The target is the epsilon chain of ATP synthase from Candidatus Pelagibacterales, a subunit of the central stalk of this rotary enzyme; the sequence shown may be one domain of it. The binder is an antibody Fv, a paired heavy and light variable domain. All structures here are models, and every shift in binding is a computed estimate, not a measurement.

Target sequence: MEDNFKLEIISPEKIIFSDDCTMVTLPSYEGDMSLLKHHISIITFLRPGIIKIQKNNGNFEEFLVQDGTVEYFNDSLVVLSSSVINIKNVLKEFLDNLNKDTQNRLMDKDISDHDRYTLNHKLEVIKEIRV

Starting design, heavy then light chain: VH: EVQLVQSGPELKKPGASVKVSCKASGYLFAFFPINWVRQAPGQGLEWMGWIRARYSELTYADDFKGRFVFSLDTSVSTAYLQISSLKAEDTAVYYCERFGPLGNWGQGTLVTVSS VL: DIQVTQSPSSLSASVGDRVTITCITSTDISISLNWYQQKPGKVPKLLISGASILQPGVPSRFSGSGSGTDFTLTISSLQPEDVATYYCLQIYNSTFTFGQGTKVEIK

Structure prediction before any mutation:
């Protein structure tokens, strides 16, 4: 109980998620980052991947994100994202379009090593989602 | 579509006050911070601070603590910057910017302070 | 608070040249740095977030790298439409700091 903190995941259009959580794992650019209560204050960024949530009631939820700005202050975690969807609501058409777009970007010969790494990671995430 | 539309240019005398507005549309206004950014003529960008209604967030950069006041009216999705006791050095373009993915800037408001 | 030193303050290069712009922070800010482009007479535009994340619609000749205290914006092949002033912004905590800007011109 005393180890919970508030998580809100917000898109420009709507509140995607708002609940108390005991742990949240974020797809950070420095690797997956697990947050618990009393984590230090930070602003950072998400790579494409899955936010994994352990809710205060013991249930789990997962969200597919393409981007995000993460804010953790005063035991409140806020994720601002332009592309976020609950995994249970992901459609095959959405994944197929993501896969096609990602592979097209990998065809660009001017792409940096970092972008190539990120895009390859995105493909691995897409392959692991089954609808 | 996300839009930030700022109020028009202002011409003021030293000692007066001005209130710049930034009307937002196309997103959940209360949940995304608004940054205020100043650019004096021929100069670089200066971060002034930010404000967000959700979580009651308000931060001023050190150089902007005092005469600069941020406020919000969430009923009309509008952020405000008020500058009191205007000085010639306050002459600048003032931008609002929605913080978050994709970033969105207002068109800027020129405030001119001259005798 | 966190100081940001951006260099060079200006540069002039030919079309097709590789251009690099650097920002150095006074403390470790992880990847919490954005790059902005401001073309003459225009409002600033977010180019790169989180040190290296290219924004949608930004040409692939732009790239960002770095973490900790040293950050670089690279234009692999300068184009005429890239004439602008470029700014980094550190966003590590609740207070932000712009670099002083780098004016890029075509000679």
């Amino acid at each position: 109980m005393e180890d919970n903190f508030k998580l809100e995941i917000i898109s420009p259009e709507k509140i995607i998620f708002s609940d108390d959580c005991t742990m949240v794992t974020l797809p950070s650019y420095e690797g997956d980052m697990s947050l618990l209560k009393h984590h230090i204050s930070i602003i950072t960024f998400l790579r494409p991947g899955i936010i994994k949530i352990q809710k205060n009631n013991g249930n789990f939820e997962e969200f597919l994100v393409q981007d995000g700005t993460v804010e953790y202050f005063n035991d409140s975690l806020v994720v601002l994202s332009s592309s976020v969807i609950n995994i249970k609501n992901v459609l095959k058409e959405f994944l197929d379009n993501l896969n096609k777009d990602t592979q097209n970007r990998l065809m660009d010969k001017d792409i940096s090593d970092h972008d190539r790494y990120t895009l390859n990671h995105k493909l691995e995430v897409i392959k692991e989602i089954r609808v | 579509e996300v839009q930030l539309v700022q109020s028009g240019p202002e011409l003021k005398k030293p000692g007066a006050s001005v209130k710049v507005s930034c009307k937002a549309s196309g997103y959940l206004f209360a949940f995304f911070p608004i940054n205020w950014v100043r650019q004096a003529p021929g100069q670089g960008l200066e971060w002034m601070g930010w404000i967000r209604a959700r979580y009651s967030e308000l931060t001023y950069a050190d150089d902007f603590k005092g005469r600069f006041v941020f406020s919000l009216d969430t009923s009309v999705s509008t952020a405000y910057l008020q500058i009191s006791s205007l000085k010639a050095e306050d002459t600048a373009v003032y931008y609002c910017e929605r913080f978050g993915p994709l970033g969105n800037w207002g068109q800027g408001t020129l405030v001119t302070v001259s005798s | 608070d966190i100081q940001v030193t951006q260099s060079p303050s200006s540069l002039s290069a030919s079309v097709g040249d590789r251009v690099t712009i650097t920002c150095i922070t006074s403390t470790d800010i992880s990847i919490s740095l954005n790059w902005y482009q401001q073309k003459p007479g225009k409002v600033p535009k977010l180019l790169i977030s989180g040190a290296s994340i290219l924004q949608p619609g930004v040409p692939s000749r732009f790239s960002g790298s770095g973490s900790g205290t040293d950050f670089t914006l690279t234009i692999s092949s300068l184009q005429p439409e890239d004439v602008a002033t470029y700014y980094c912004l550190q966003i590590y905590n609740s207070t932000f700091t712009f670099g002083q800007g780098t004016k890029v011109e075509i000679k």

Residues are numbered sequentially along each chain, not by an antibody scheme. The modelled site is mostly β-strand, with an oily surface formed by residues such as target Ile10, Ile15, Ile42, Ile43, Phe45 and Leu80. Acidic residues sit around it: target Glu8, Glu13, Glu30 and Glu71. In the starting design, heavy Arg54 and Arg52 form salt bridges with target Glu8 and Glu71, heavy Phe31 and Phe32 cover target Ile10, and the light chain lies over target Ile43, Phe45 and His114. Each variant below is built on the current lead, the best design so far.

Variant 1: heavy Pro101→Leu

This change, in CDR-H3, is predicted to improve binding, and the variant becomes the current lead. Pro101 touches target Leu80 and Ser81; Leu101 keeps both and adds Pro12 and Ser82. Nearby, the backbone of heavy Gly100 gains a hydrogen bond to target Thr69, while heavy Phe99 loses its contact with that residue. The longer, nonpolar leucine side chain probably covers more of this surface.

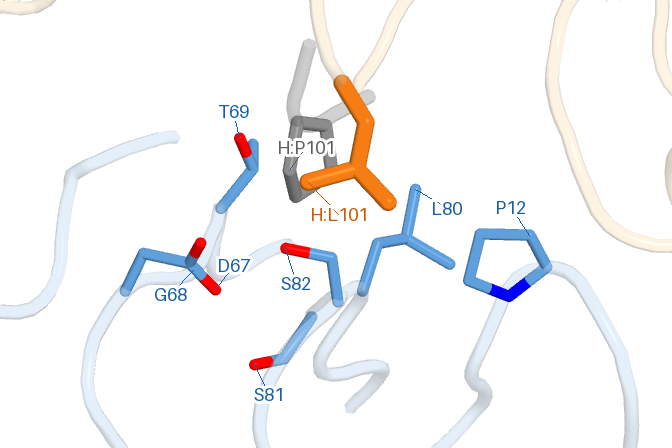
Heavy Pro101→Leu beside target Pro12, Leu80, Ser81 and Ser82, with the old side chain in gray, the new one in orange and target residues in blue. Each close-up shows one of several predicted models, with close polar atoms joined by dashes; a bond that most other predictions lack is treated as absent in the text.

Variant 2: light Asn34→Pro

This CDR-L1 change is computed to be strongly unfavorable, so the current lead stays. Asn34 makes only marginal contact with target Phe45, and Pro34 makes no lasting contact with the target at all. Light Ile91 gains a contact with target Ile43. So little is lost at the interface that the cause may lie within the antibody, since proline restricts the backbone.

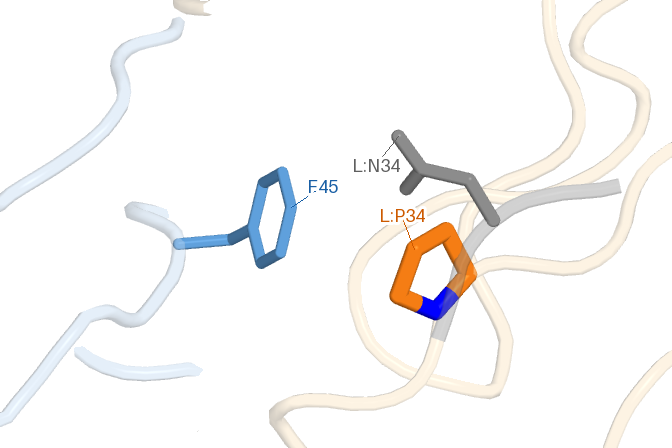
Light Asn34→Pro, shown with target Phe45.

Variant 3: heavy Phe32→Tyr

The variant is less likely to bind, by the model, and the lead is unchanged. In CDR-H1, Phe32 rests against target Ile10, Ser11, Pro12 and Leu80; Tyr32 keeps only Pro12 and Leu80. The heavy Gly100 backbone bond to target Thr69 also disappears, although light Ile53 gains contact with target His114. The added hydroxyl is polar, which probably suits this largely oily contact less well.

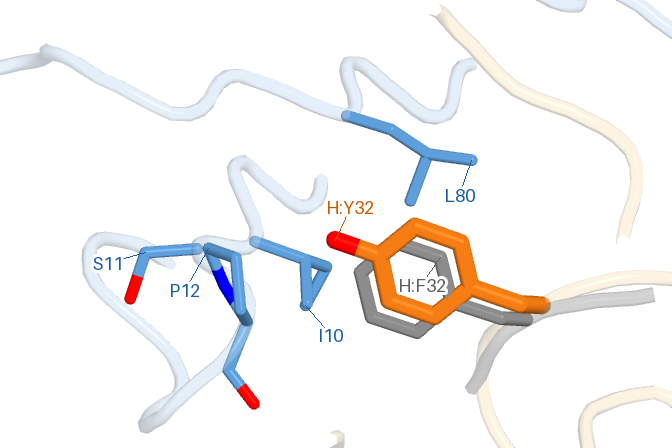
Heavy Phe32→Tyr among target Ile10, Ser11, Pro12 and Leu80.

Variant 4: light Asn34→Met with light Gly50→Asn

Together these changes are predicted to impair binding, and the lead stands. Locally they add contacts: Met34 reaches target Ile43, while Asn50 touches Ile42 and hydrogen-bonds to the backbone of Ser41 and Ile43. But the whole pose shifts. Heavy Leu28 loses its backbone pairing with target Pro12, and heavy Phe32 leaves Ser11 and Pro12 for Glu71. The local gains probably don't repay that disruption, and the two changes can't be separated.

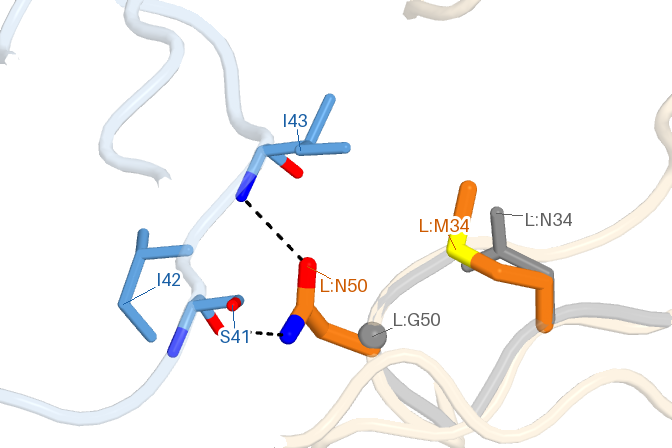
Light Asn34→Met and Gly50→Asn near target Ser41, Ile42 and Ile43, with the old binder laid onto the new pose.

Variant 5: heavy Phe32→Leu with heavy Leu101→Ile

The pair is computed to be highly unfavorable, and the lead doesn't change. In the lead, Phe32 covers target Ile10, Ser11, Pro12 and Leu80, and Leu101 covers Pro12, Leu80, Ser81 and Ser82. For the variant, the model settles on no reliable placement, so there are no new contacts to compare. Both replacements are nonpolar, so loss of oily character alone doesn't explain the result.

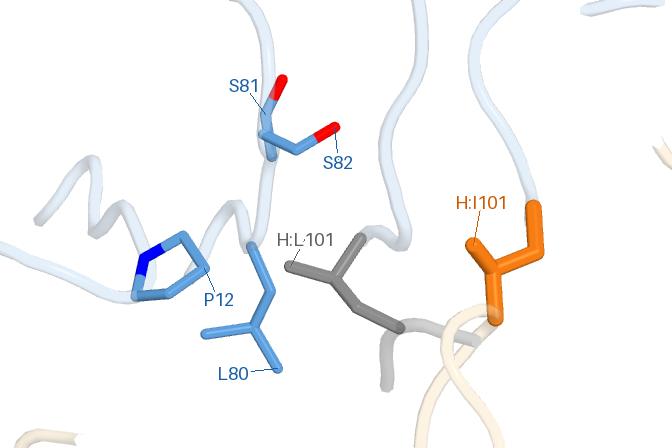
Heavy Leu101→Ile near target Pro12, Leu80, Ser81 and Ser82, with the variant laid onto the earlier design's pose.

Variant 6: light Ser49→Trp

By the model, this variant is much less likely to bind, and the lead is kept. Position 49 is a framework residue next to target Phe45, and both serine and tryptophan touch that ring. Elsewhere, heavy Phe32 loses target Ile10, heavy Gly100 loses its backbone bond to Thr69, and light Ser52 loses its backbone bond to His114. Tryptophan is far larger than serine and is probably too bulky here.

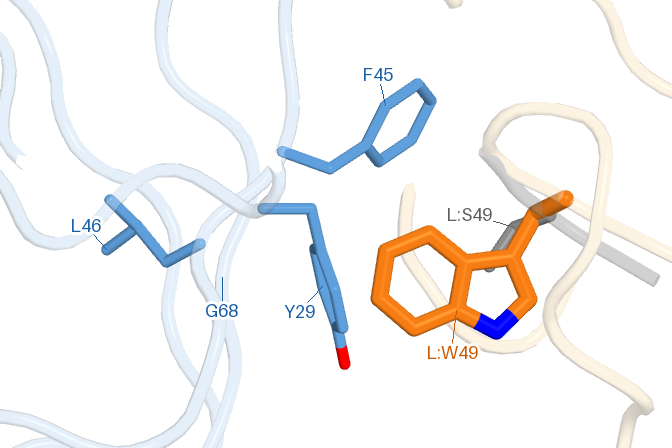
Light Ser49→Trp beside target Phe45, with Tyr29, Leu46 and Gly68 nearby.

Variant 7: heavy Leu28→Tyr

This CDR-H1 change is predicted to impair binding severely, and the lead remains. Leu28 pairs backbone to backbone with target Pro12 and touches Pro12, Glu13 and Lys14. Tyr28 keeps those side-chain contacts, adds Ile10, and hydrogen-bonds to the backbone of Glu13 and Lys14, but the backbone pairing is gone and the binder adopts a different pose. The bulkier ring probably can't be accommodated in the original arrangement.

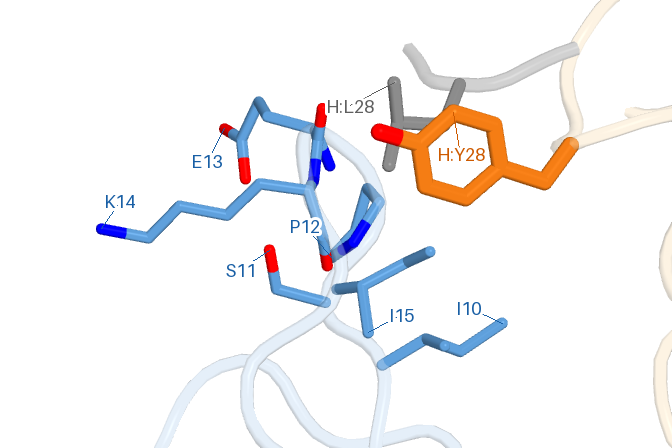
Heavy Leu28→Tyr near target Ile10, Pro12, Glu13 and Lys14.

Variant 8: heavy Phe99→Val with light Gly50→Val

The combination is computed to be strongly unfavorable, leaving the lead in place. Heavy Phe99, in CDR-H3, lies against target Ile43, while light Gly50, in CDR-L2, only grazes Phe45. The variant has no dependable modelled pose, so its contacts can't explain the result. Valine offers less surface than phenylalanine, a possible factor, but neither change is isolated here.

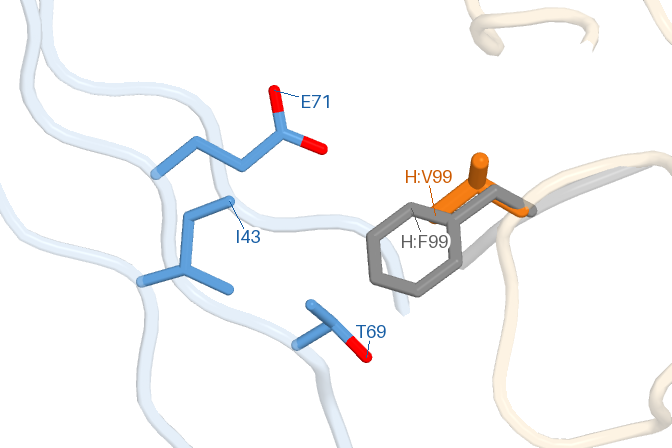
Heavy Phe99→Val near target Ile43, Thr69 and Glu71, with the variant laid onto the earlier design's pose.

Variant 9: heavy Tyr55→His with light Ser32→Gly

Binding is predicted to be impaired by this pair, and the lead holds. In CDR-H2, Tyr55 hydrogen-bonds to target Glu8 and covers Glu8 and Val78; His55 keeps the bond but rests on Ser76 instead. In CDR-L1, Ser32 hydrogen-bonds to the backbone of target Ile43, and Gly32, having no side chain, can't replace that bond. Either loss could contribute.

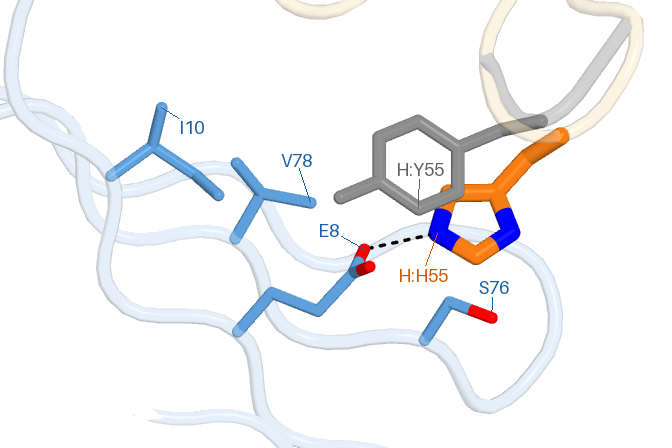
Heavy Tyr55→His near target Glu8, Ser76 and Val78.

Variant 10: heavy Leu101→Phe with light Ser52→Val

These changes are computed to be unfavorable together, and the lead stays. Phe101 keeps target Leu80, Ser81 and Ser82 but loses Pro12, and the neighboring Gly100 backbone bond to Thr69 is lost. In CDR-L2, Val52 still touches target His114 but gives up both hydrogen bonds that Ser52 makes to it, one from the backbone and one from the side chain. Valine's side chain can't hydrogen-bond, which probably accounts for part of the loss.

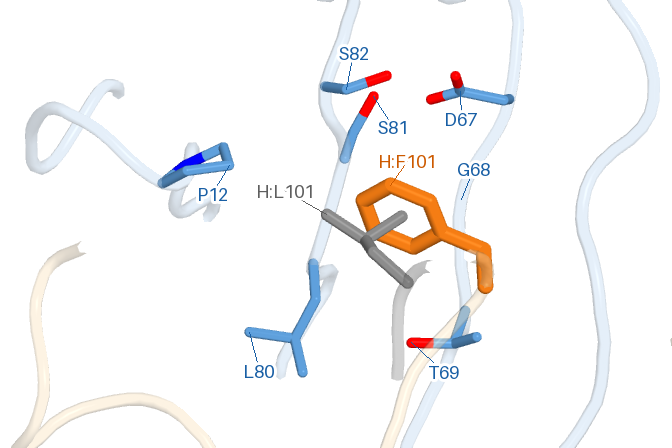
Heavy Leu101→Phe near target Pro12, Thr69, Leu80, Ser81 and Ser82.

Variant 11: light Ser32→Asn

The model makes this variant much less likely to bind, so the lead is retained. Ser32 hydrogen-bonds to the backbone of target Ile43. Asparagine is also polar, yet the model finds no trustworthy pose for the variant, and the contacts give no explanation. Its larger size may be a problem at this position.

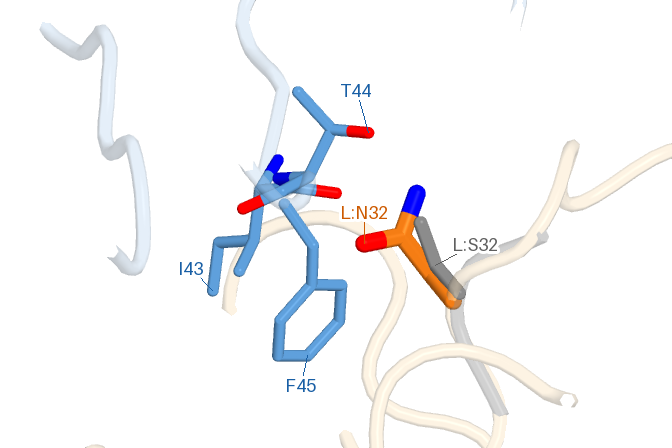
Light Ser32→Asn near target Ile43, Thr44 and Phe45, with the variant laid onto the earlier design's pose.

Variant 12: light Ile91→Leu with light Asn93→Thr

This CDR-L3 pair is predicted to improve binding, and it becomes the current lead. The direct contacts hardly move: residue 91 rests on target Phe45 before and after, and residue 93 stays at the fringe of Ser41, Ile43 and Phe73. Heavy Phe99 regains contact with target Thr69. These contacts don't clearly explain the gain, and neither change can be credited alone.

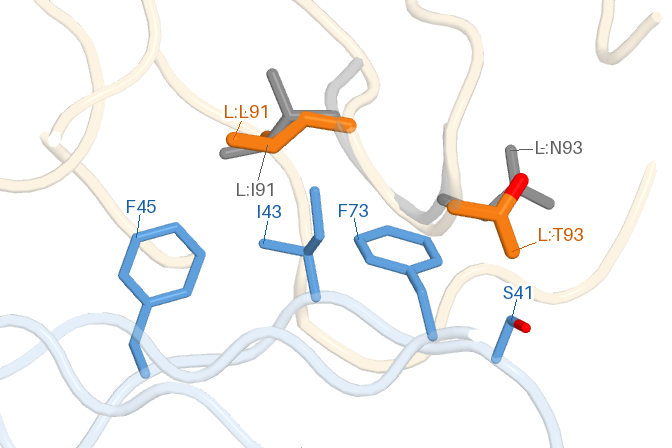
Light Ile91→Leu and Asn93→Thr near target Ser41, Ile43, Phe45 and Phe73.

Variant 13: heavy Leu28→Val with light Tyr92→Arg

Together these changes are computed to be favorable, and the variant takes over as the current lead. Val28 keeps the backbone pairing with target Pro12, though its side chain now touches only Glu13. Arg92 keeps Tyr92's contact with Ile42 and its backbone pairing with Ile43, then adds a salt bridge to Glu30 and a side-chain hydrogen bond to the Ile43 backbone. Arginine's positive charge suits acidic Glu30, a likely source of the gain, though the pair isn't separated.

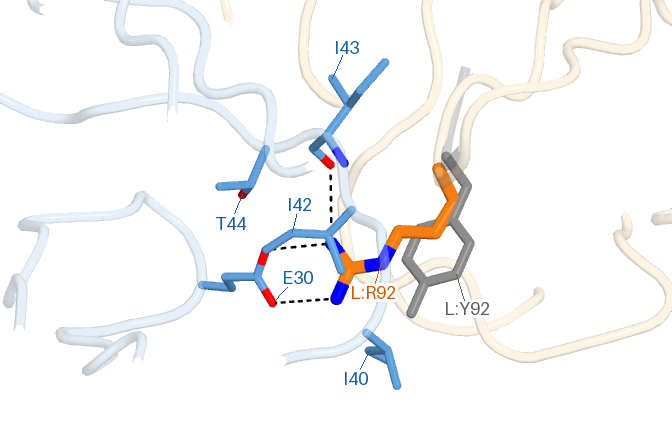
Light Tyr92→Arg near target Glu30, Ile42 and Ile43.

Variant 14: heavy Arg54→Tyr with light Leu91→Ile

The pair is predicted to impair binding by a large margin, and the lead is unchanged. In CDR-H2, Arg54 forms a salt bridge with target Glu8; Tyr54 substitutes a hydrogen bond and touches Glu8, Ile10 and Ile15. Ile91 still rests on Phe45, but light Arg92 loses its side-chain bond to the Ile43 backbone. Neutral tyrosine can't balance the charge of Glu8, which probably matters, though the change at 91 may contribute.

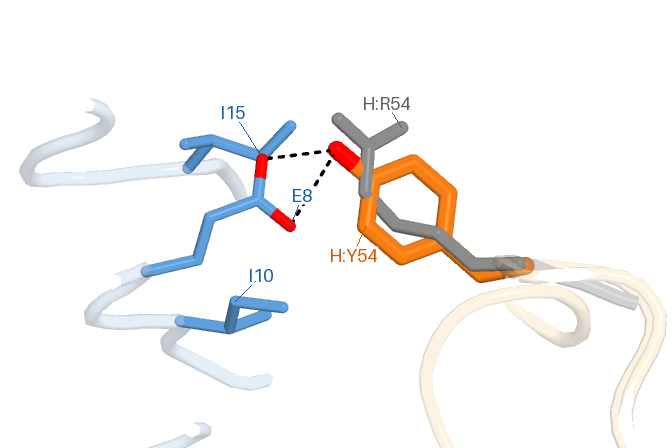
Heavy Arg54→Tyr near target Glu8, Ile10 and Ile15.

Variant 15: light Gly50→Val

On its own, this change is computed to be unfavorable, and the lead stands. Gly50 has only slight contact with target Phe45, whereas Val50 sits against both Tyr29 and Phe45. In exchange, light Ile31 and Ile53 both lose Phe45, and light Ser52 loses its backbone bond to His114. The added side chain probably crowds its neighbors away from the target.

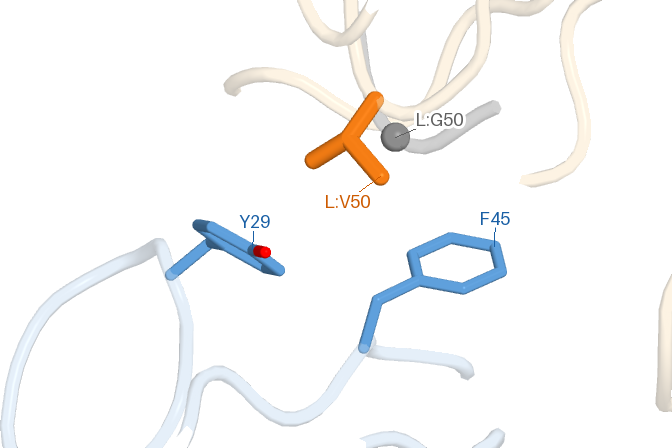
Light Gly50→Val beside target Tyr29 and Phe45.

Variant 16: heavy Leu101→Tyr

This variant is less likely to bind, by the model, and the lead is kept. Leu101 touches target Pro12 and Ser81; Tyr101 touches those plus Leu80 and Ser82, and heavy Phe99 gains Glu71. Yet the Gly100 backbone bond to Thr69 is lost. The larger ring probably gains surface at the expense of that neighboring bond.

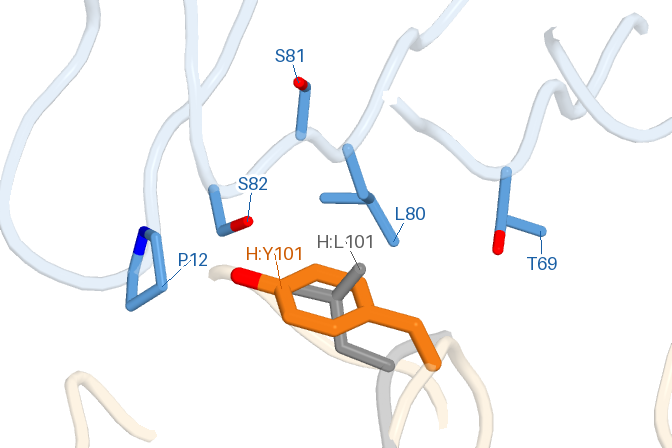
Heavy Leu101→Tyr near target Pro12, Thr69, Leu80, Ser81 and Ser82.

Variant 17: heavy Phe31→Tyr

The model predicts essentially no change in binding, and the lead is not replaced. Both Phe31 and Tyr31, in CDR-H1, rest on target Ile10, Lys14 and Ile15, and light Ser30 gains a contact with Glu30. The aromatic ring is common to both residues, which probably explains why the hydroxyl makes so little difference.

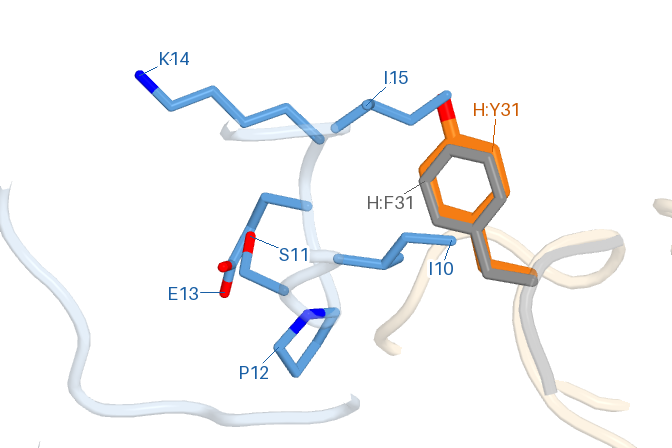
Heavy Phe31→Tyr near target Ile10, Lys14 and Ile15.

The final design

The best design is the lead from variant 13. It carries heavy Leu28→Val and Pro101→Leu, and light Ile91→Leu, Tyr92→Arg and Asn93→Thr. It is predicted to be far more likely to bind than the starting design, and its modelled interface is confident.

Final design, heavy then light chain: VH: EVQLVQSGPELKKPGASVKVSCKASGYVFAFFPINWVRQAPGQGLEWMGWIRARYSELTYADDFKGRFVFSLDTSVSTAYLQISSLKAEDTAVYYCERFGLLGNWGQGTLVTVSS VL: DIQVTQSPSSLSASVGDRVTITCITSTDISISLNWYQQKPGKVPKLLISGASILQPGVPSRFSGSGSGTDFTLTISSLQPEDVATYYCLQLRTSTFTFGQGTKVEIK

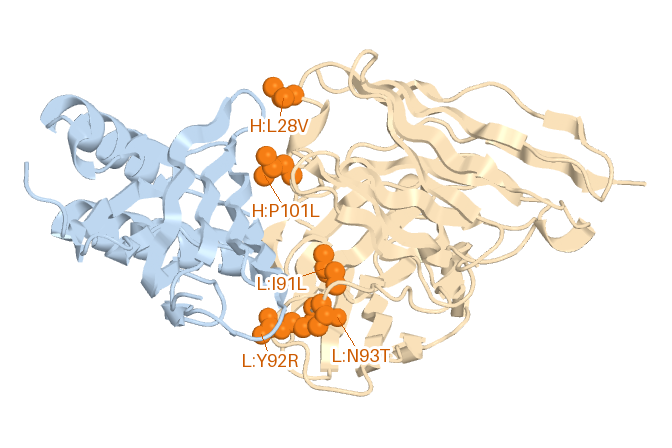
The whole final complex, with the target in pale blue, the binder in pale orange and the side chains that differ from the start as orange spheres.

What this target wants from a binder

The predictions favor a nonpolar core with charged and polar contacts around it. On the heavy chain, position 32 favors phenylalanine over tyrosine, against target Pro12 and Leu80, while position 31 accepts either. Position 101 favors leucine: proline and tyrosine are each predicted to be worse, and phenylalanine and isoleucine also fare worse, though only in pairs. At position 28, leucine or valine preserves the backbone pairing with target Pro12, and tyrosine is best avoided.

Positive charge suits the acidic residues. Heavy Arg52 and Arg54 face target Glu71 and Glu8, and light Arg92 faces Glu30, though the evidence for 54 and 92 comes from paired changes. On the light chain, small residues are favored near target Phe45 and Ile43: serine at 49 and 32, glycine at 50. Light Ser52 is worth keeping for its bonds to His114, again on paired evidence, and proline at light 34 should be avoided.

The broader lesson is that extra contacts at one position don't guarantee a better prediction. Several unfavorable variants add them while losing backbone bonds or neighboring contacts elsewhere.